User: The target is a TIR domain-containing protein from Clostridium, possibly just one domain of it, and the site spans helices and loops. The binder is an antibody Fv.

Target sequence: MKTYNIFISHAWDYNSDYYRLVEKLKNEPYFYFKNYSVPEHDALKTKTDKELEEALYRQIAPVSAVLIIAGMYYNHRKWIQKEIEIAQFYNKPIIVIKPWGAERLPSELNNFVQVNWQINSIVNAIKTYS

Starting design: VH: EVQLVQSGPELKKPGASVKVSCKASGYNFATHGINWVRQAPGQGLEWMGWISGATGVKTYADDFKGRFVFSLDTSVSTAYLQISSLKAEDTAVYYCERGGRDSNWGQGTLVTVSS VL: DIQVTQSPSSLSASVGDRVTITCITSTDAGERLNWYQQKPGKVPKLLISGANILQPGVPSRFSGSGSGTDFTLTISSLQPEDVATYYCLQLSPFQFTFGQGTKVEIK

The two are predicted to dock like this:
């Protein structure tokens, strides 16, 4: 069984969109993944911005794909941009997940592979680009 | 087809500046970063640093913090390396490289610094 | 600073010989190590990414192995067109580092 190593955008917020995506992936039959987005321990709550950035490097370095939740971008631009930059630094494929009913994406995301918020599309993209 | 085409060879005197260009084609420039790699004559490869195609954020290797500046012009899909206050030891071939699974290298730009 | 040491620095072997080049990193790189080939007068070419992933179009006689700090590039049967200098590159956070290179020649 192939297990996919995945980073899911979280912007250190870990909001409802993040958890909703994690649940969709966990519930997909015959799809196995390891989530590298989870903090190693709660001490990260007290970290400086530099220390949080360094943690993103550690989270993204081992993955085969980086998933960006586009709906988080407007409220979390700083950290989502950092996640994208680190993915590019390590040459990781970037998959942008569009929110339901989204009319437009932020222009900064237009150039990446995009999929709808549907489990089949997301899983197929992970398999294709990993 | 991904291509990185670099500017031609340069002959400079110590203290001058040079700007090497790296024009990318065959892919969306914003989707990948560009590495800069130096190779002095008869020597090995040195990683100089990297610039994000998406944001222009830069990372320099320690030995290249200072006189070496990376930049982009996204309107023409081109990355630049500028070297100021040139020294004889800057004589080298300078490569741009688009990283990833489909690594692609520019042809290299020889910069010669001679009195 | 992250140190990367290749060995040997040069070697000479006969066509058909098995060739092994090693790369040792001063810190744990996981599997974040690439191998490059540079033929005389040519630009470098990526052979292997992620320690062991062979690039499209690279002959199957090339293989990579290792993780952590010890990595190996193997050419199972050396061919005349394999005359080149080989470099490893470690891809740690904030810093990539090339090994010094291994020059491979035919006897």
């Amino acid at each position: 069984m192939k297990t996919y190593n995945i980073f899911i955008s979280h912007a250190w917020d870990y909001n409802s969109d993040y958890y909703r995506l994690v649940e969709k992936l966990k519930n997909e039959p015959y799809f196995y993944f390891k989530n590298y987005s989870v903090p190693e321990h709660d001490a990260l709550k007290t970290k400086t911005d530099k220390e949080l950035e360094e943690a993103l490097y550690r989270q993204i370095a081992p993955v085969s794909a980086v998933l960006i939740i586009a709906g988080m971008y407007y409220n979390h631009r700083k950290w989502i941009q950092k996640e994208i930059e680190i993915a590019q630094f390590y040459n990781k494929p970037i998959i942008v997940i569009k929110p339901w009913g989204a009319e437009r994406l932020p222009s900064e995301l237009n150039n990446f592979v995009q999929v709808n918020w549907q489990i089949n599309s997301i899983v197929n993209a992970i398999k294709t680009y990993s | 087809e991904v291509q990185l085409v670099q500017s031609g060879p340069e002959l400079k005197k110590p203290g001058a500046s040079v700007k090497v260009s790296c024009k990318a084609s065959g892919y969306n420039f914003a989707t990948h970063g560009i590495n800069w790699v130096r190779q002095a004559p008869g020597q090995g490869l040195e990683w100089m640093g990297w610039i994000s195609g998406a944001t222009g954020v830069k990372t320099y290797a320690d030995d290249f913090k200072g006189r070496f500046v990376f930049s982009l012009d996204t309107s023409v899909s081109t990355a630049y390396l500028q070297i100021s206050s040139l020294k004889a030891e800057d004589t080298a071939v300078y490569y741009c490289e688009r990283g990833g699974r489909d690594s692609n290298w520019g042809q290299g730009t020889l910069v010669t610094v001679s009195s | 600073d992250i140190q990367v040491t290749q060995s040997p620095s040069s070697l000479s072997a006969s066509v058909g010989d098995r060739v092994t080049i090693t790369c040792i990193t001063s810190t744990d790189a996981g599997e974040r190590l690439n191998w490059y080939q540079q033929k005389p007068g040519k630009v470098p070419k990526l052979l292997i990414s992620g320690a062991n992933i062979l690039q499209p179009g690279v002959p199957s006689r090339f293989s990579g192995s290792g993780s952590g700090t010890d990595f190996t590039l193997t050419i199972s049967s050396l061919q005349p067109e394999d005359v080149a200098t080989y470099y490893c590159l470690q891809l740690s956070p904030f810093q990539f580092t090339f090994g010094q290179g291994t020059k491979v020649e035919i006897k």

How do they meet?

Advisor: Structures and outcomes here are all model predictions, with nothing measured. Numbering is sequential along each chain, and binder residues carry HC (heavy chain) or LC (light chain). The HC meets target Glu85, Gln88, Phe89, Asn91 and Asn111, while the LC covers target Glu54, Tyr57, Ala61, Phe89 and Tyr90.

User: Is HC A30T + G99E predicted to make the binder stick better?

Advisor: No, predicted binding is far worse. In CDR-H1, HC Ala30 lies against target Asn111 and hydrogen-bonds through its backbone to Gln88. In CDR-H3, HC Gly99 grazes target Asn91. The variant cannot be placed reliably, so its contacts are unknown. Either larger side chain might crowd the interface. The starting design remains the current lead.

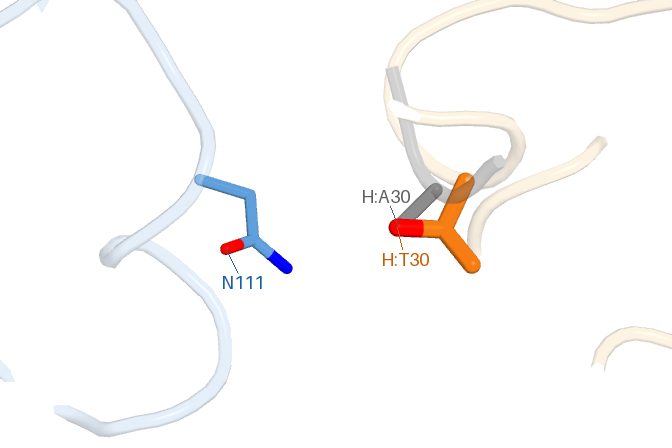
HC A30T beside target Asn111, with the old side chain gray, the new one orange and target residues blue. Here and below, any dashes link polar atoms that lie close in one sampled model; the description keeps to bonds found in a majority of the models.

User: Would HC N28T + T31V be expected to raise or lower binding?

Advisor: Raise it, most likely. In CDR-H1, HC Thr28 gives up the asparagine's hydrogen bond to target Asn111 but stays against it. HC Val31 keeps the backbone bond to target Gln88 and the Asn111 contact, and also reaches Phe112. A methyl in place of a hydroxyl plausibly suits that aromatic neighbor, though neither swap is tried alone. Both carry forward into the current lead.

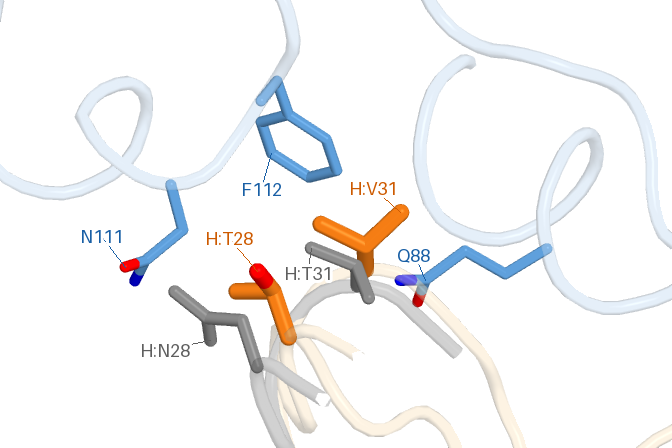
HC T31V and N28T with target Gln88, Asn111 and Phe112.

User: Does HC V31T + T55K improve predicted recognition of the target?

Advisor: No, modelled recognition worsens greatly, and no dependable pose emerges. The pair removes the valine touching target Phe112 and the CDR-H2 threonine hydrogen-bonded to target Glu85. The starting design binds in the model with HC Thr31, so I suspect the long lysine more, despite its complementary charge.

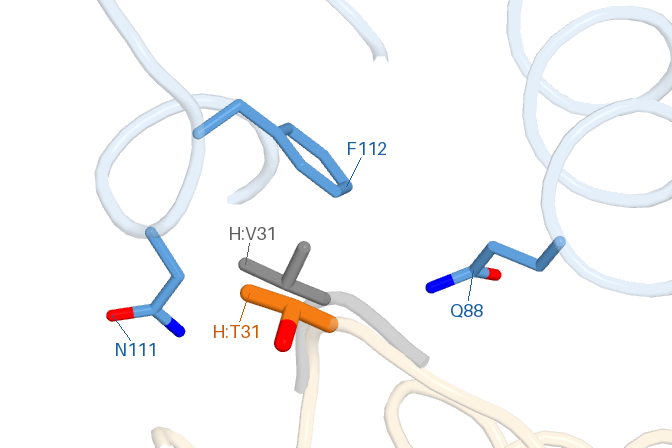
HC V31T with target Gln88, Asn111 and Phe112.

User: Is HC H32Y expected to make it stick better?

Advisor: No, it makes predicted binding worse. Histidine and tyrosine both only brush target Gln88 from this CDR-H1 position, so the contacts don't explain the loss. The current lead keeps HC His32.

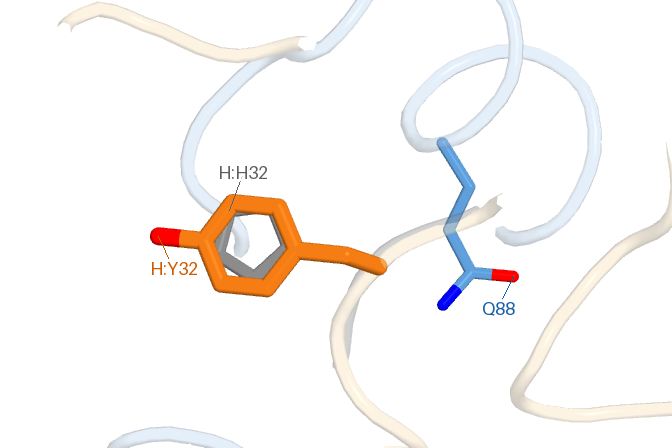
HC H32Y near target Gln88.

User: Relative to the current lead, would HC V31Q + G99R be expected to raise or lower binding?

Advisor: Lower it sharply, most likely. HC Gln31 retains the valine's contacts and adds a hydrogen bond to the backbone of target Asn111. HC Arg99 rests against target Asn91, which glycine hardly reaches. Those additions don't account for the drop. Fitting a large, charged side chain into CDR-H3 may cost more than they return.

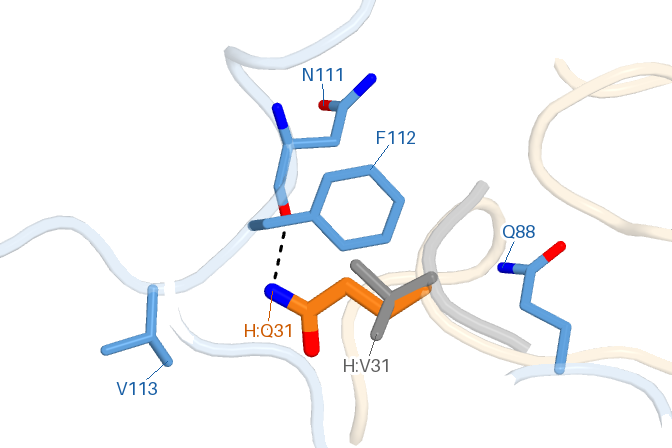
HC V31Q with target Gln88, Asn111, Phe112 and Val113.

User: Does LC R32N + F94H improve modelled recognition?

Advisor: Yes, predicted recognition improves. In CDR-L1, LC Arg32 only skims target Ala61 and Tyr90, whereas LC Asn32 hydrogen-bonds to the Ala61 backbone and to Lys92. It also removes a positive charge near that lysine. In CDR-L3, LC His94 loses the phenylalanine's contact with target Glu53 but stays against Glu54 and Tyr57, now hydrogen-bonding to Glu54.

Elsewhere, HC Gly100 regains a backbone bond to target Asn91, HC Ala30 leaves target Asn111, and HC Ala54 loses a backbone bond to target Gln88. Better polar pairing probably explains the gain, and both swaps join the current lead.

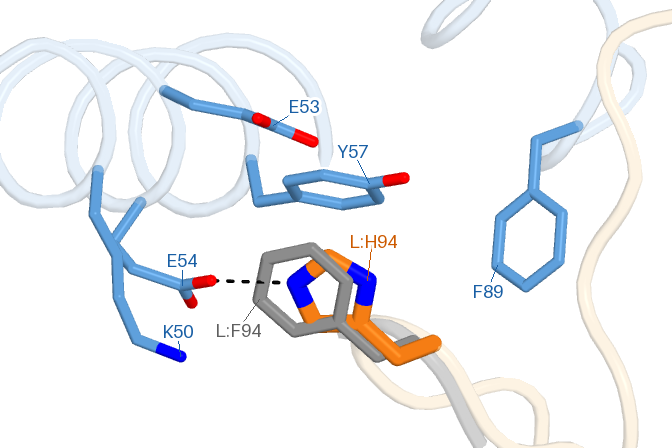
LC F94H with target Glu53, Glu54, Tyr57 and Phe89.

User: Is HC G99F + LC F96D predicted to make it stick better?

Advisor: No, computed binding is far worse, with no trustworthy placement. LC Phe96 in CDR-L3 sits against target Phe89, so aspartate would trade an aromatic contact for a charge beside a nonpolar ring. HC Phe99 adds bulk near target Asn91. Either could be responsible.

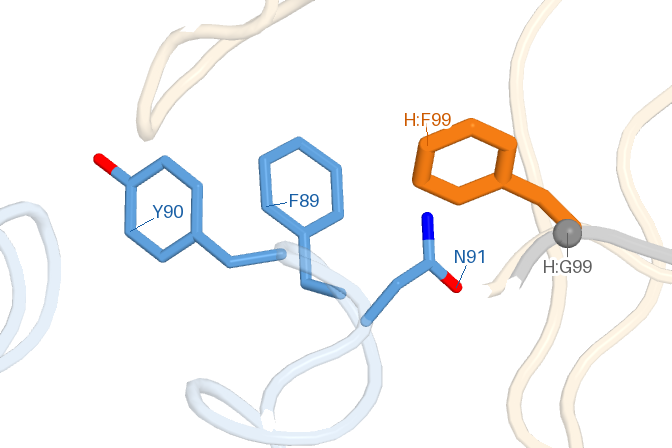
HC G99F, laid onto the earlier design's pose, with target Phe89, Tyr90 and Asn91.

User: Would HC G99H + LC P93I be expected to raise or lower binding?

Advisor: Lower it, most likely by a lot. HC His99 meets target Asn91 and hydrogen-bonds to the Phe89 backbone. In CDR-L3, LC Ile93 keeps the proline's contact with target Tyr57 and adds a backbone bond to Tyr90. However, framework HC Trp47 loses target Phe89, and LC His94 no longer lies against target Glu54. The new residues seem to fit at their neighbors' expense.

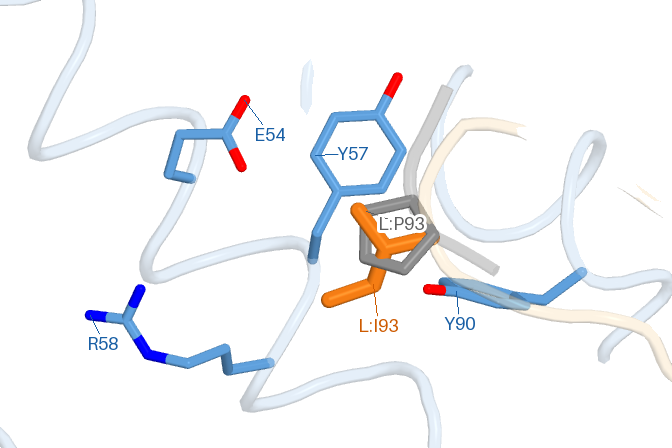
LC P93I with target Glu54, Tyr57, Arg58 and Tyr90.

User: Does HC G99L + LC P93L improve computed recognition?

Advisor: No, predicted recognition is far worse. HC Leu99 makes a backbone bond to target Asn91, LC Leu93 extends from target Tyr57 to Arg58, and LC Ser92 gains a backbone bond to target Tyr90. Meanwhile, LC Asn32 loses its bond to target Lys92. Glycine and proline both influence loop shape, so replacing either may shift the fit.

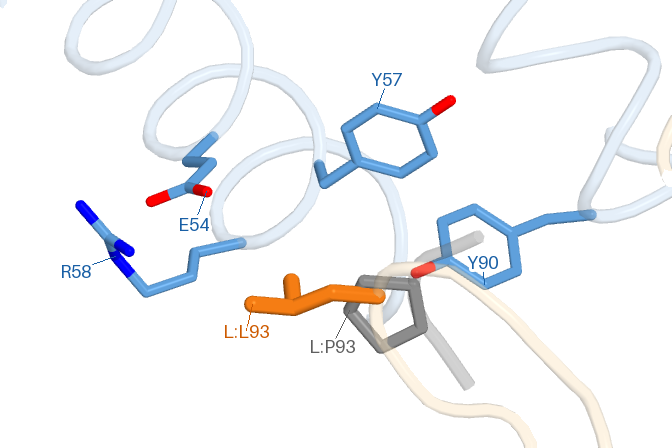
LC P93L with target Glu54, Tyr57, Arg58 and Tyr90.

User: Is HC T28Y + S52E expected to make it stick better?

Advisor: No, predicted binding falls steeply, and the pose becomes too uncertain to read. HC Thr28 normally touches target Asn111, and HC Ser52 in CDR-H2 hydrogen-bonds to target Gln88. Glutamate is longer than serine and brings negative charge near target Glu85, a plausible problem, though the bulky tyrosine could also contribute.

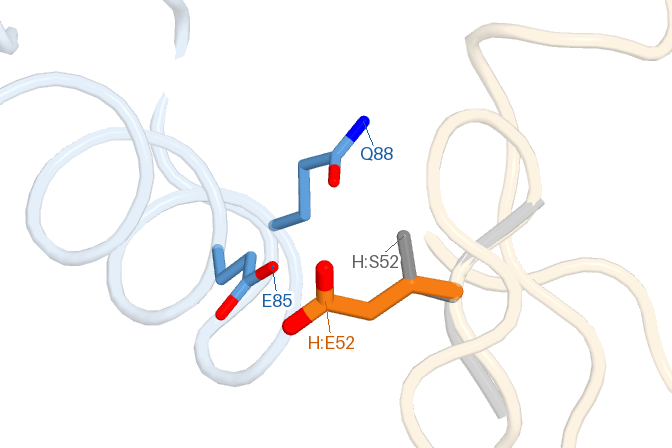
HC S52E, laid onto the earlier design's pose, with target Glu85 and Gln88.

User: Would HC T55R + LC H94F be predicted to raise or lower binding?

Advisor: Lower it, most likely. HC Arg55 replaces threonine's hydrogen bond and close fit to target Glu85 with a salt bridge, and reaches Gln81. LC Phe94 still touches target Glu54 and Tyr57 but cannot form histidine's hydrogen bond. That lost bond may matter, or an exposed salt bridge may be a poor trade. The current lead stands.

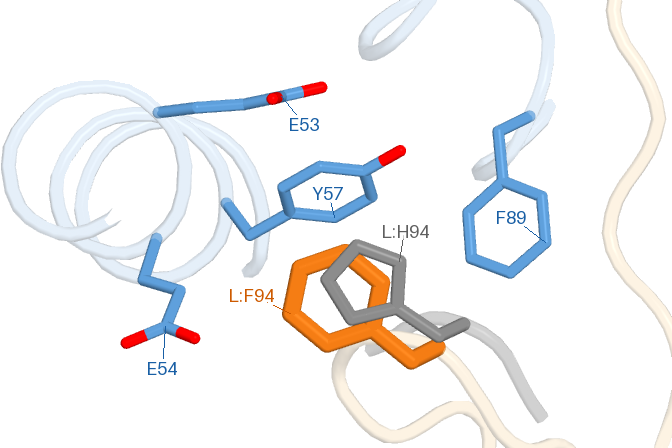
LC H94F with target Glu53, Glu54, Tyr57 and Phe89.

User: Does HC T28S + G99D improve predicted recognition?

Advisor: No, modelled recognition is much worse. HC Ser28 loses threonine's close contact with target Asn111, only grazing it and Glu108. HC Asp99 lies against target Gln88, whereas glycine sits near Asn91. This suggests a shifted fit, though the swaps can't be separated.

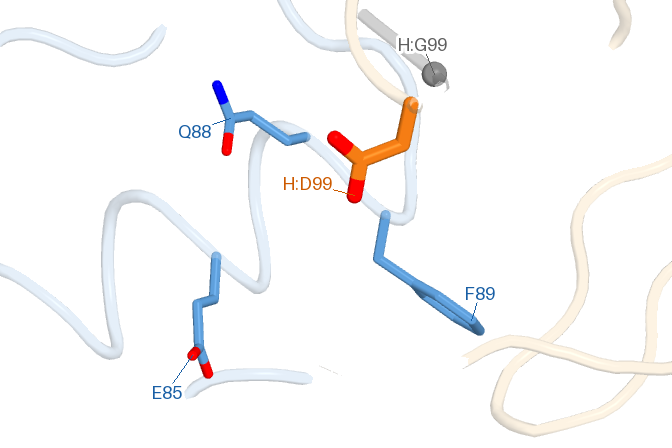
HC G99D, with the old binder laid onto the new pose, beside target Glu85, Gln88 and Phe89.

User: Is LC Q95L expected to make it stick better?

Advisor: No, predicted binding stays roughly where it was. Glutamine and leucine alike scarcely reach target Phe89 from this CDR-L3 position, so extra hydrophobicity probably has little to act on. The current lead keeps LC Gln95.

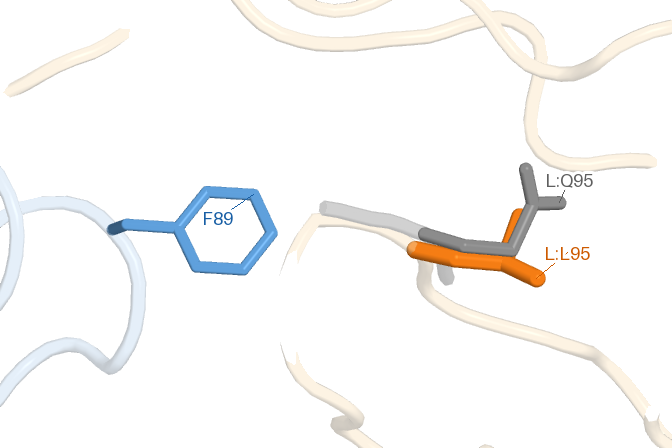
LC Q95L near target Phe89.

User: Would LC F96W be expected to raise or lower binding?

Advisor: Raise it, most likely. LC Trp96 preserves the aromatic contact with target Phe89, extends to Asn91 and hydrogen-bonds to the Phe89 backbone. HC Trp50 also gains contact with target Glu85. Tryptophan offers a broader ring and an NH donor that phenylalanine lacks, which probably suits this mix of ring and exposed backbone. The gain belongs to this single swap, which joins the current lead.

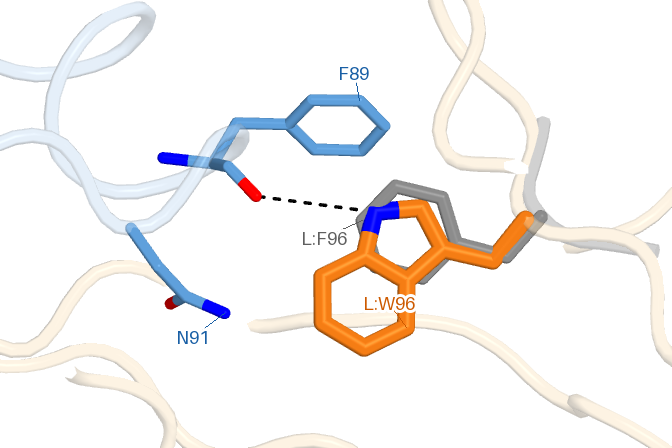
LC F96W with target Phe89 and Asn91.

User: Does HC G99P improve modelled recognition?

Advisor: No, predicted recognition worsens greatly. HC Pro99 sits closer against target Asn91 than glycine does, but HC Trp50 loses target Glu85. Here the loss traces to HC position 99 alone. Every variant replacing this glycine fares far worse, suggesting that CDR-H3 needs its small size or backbone freedom, although the other replacements all come paired with another swap.

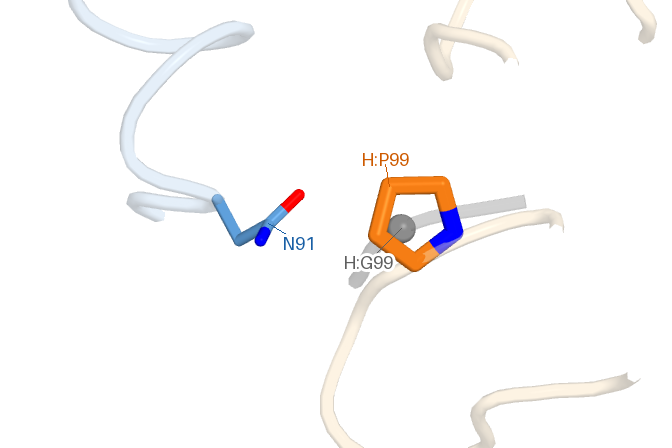
HC G99P beside target Asn91.

User: Which design comes out best overall?

Advisor: The one carrying HC N28T + T31V and LC R32N + F94H + F96W. Its predicted binding is far better than the starting design's, and its interface is modelled with confidence.

Final design: VH: EVQLVQSGPELKKPGASVKVSCKASGYTFAVHGINWVRQAPGQGLEWMGWISGATGVKTYADDFKGRFVFSLDTSVSTAYLQISSLKAEDTAVYYCERGGRDSNWGQGTLVTVSS VL: DIQVTQSPSSLSASVGDRVTITCITSTDAGENLNWYQQKPGKVPKLLISGANILQPGVPSRFSGSGSGTDFTLTISSLQPEDVATYYCLQLSPHQWTFGQGTKVEIK

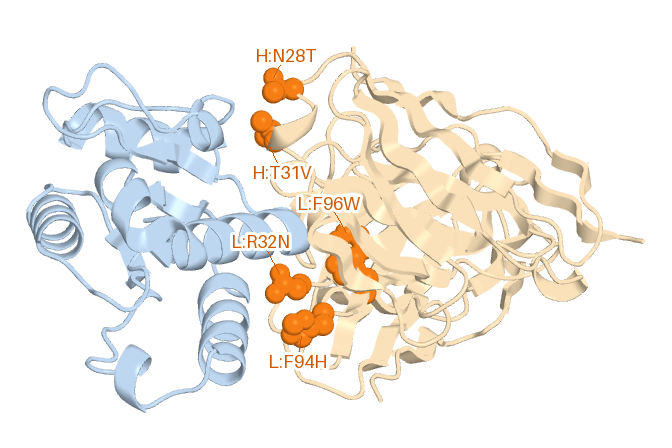
The whole final complex, with the target pale blue, the binder pale orange and side chains that differ from the start as orange spheres.

User: What does this target want from a binder?

Advisor: The predictions favor aromatic side chains around target Phe89: HC Trp47, HC Trp50 and LC Trp96, which also bonds to its backbone. Near target Glu85 and Gln88, they favor compact residues, with HC Ser52 and Thr55 supplying hydrogen bonds, HC Val57 making close contact, and HC Ala30 and Val31 bonding through their backbones. HC Val31 also covers target Asn111 and Phe112, with HC Thr28 alongside.

On the LC, they favor modestly sized polar partners: LC Asn32 for target Ala61 and Lys92, and LC His94 for target Glu54 and Tyr57. LC Pro93 and Leu91 provide nonpolar contact with target Tyr57 and Tyr90, respectively. In CDR-H3, HC Gly100 bonds to target Asn91, and HC Arg101 to the backbone of target Thr128 and Tyr129.

Above all, the predictions favor keeping HC Gly99, and they disfavor tyrosine at HC 32. On weaker evidence from paired swaps, they argue against long charged residues at HC 52 or 55, aspartate at LC 96 and replacing LC Pro93. Added contacts often accompany worse predicted binding here, so judge each swap by the fit of the whole interface.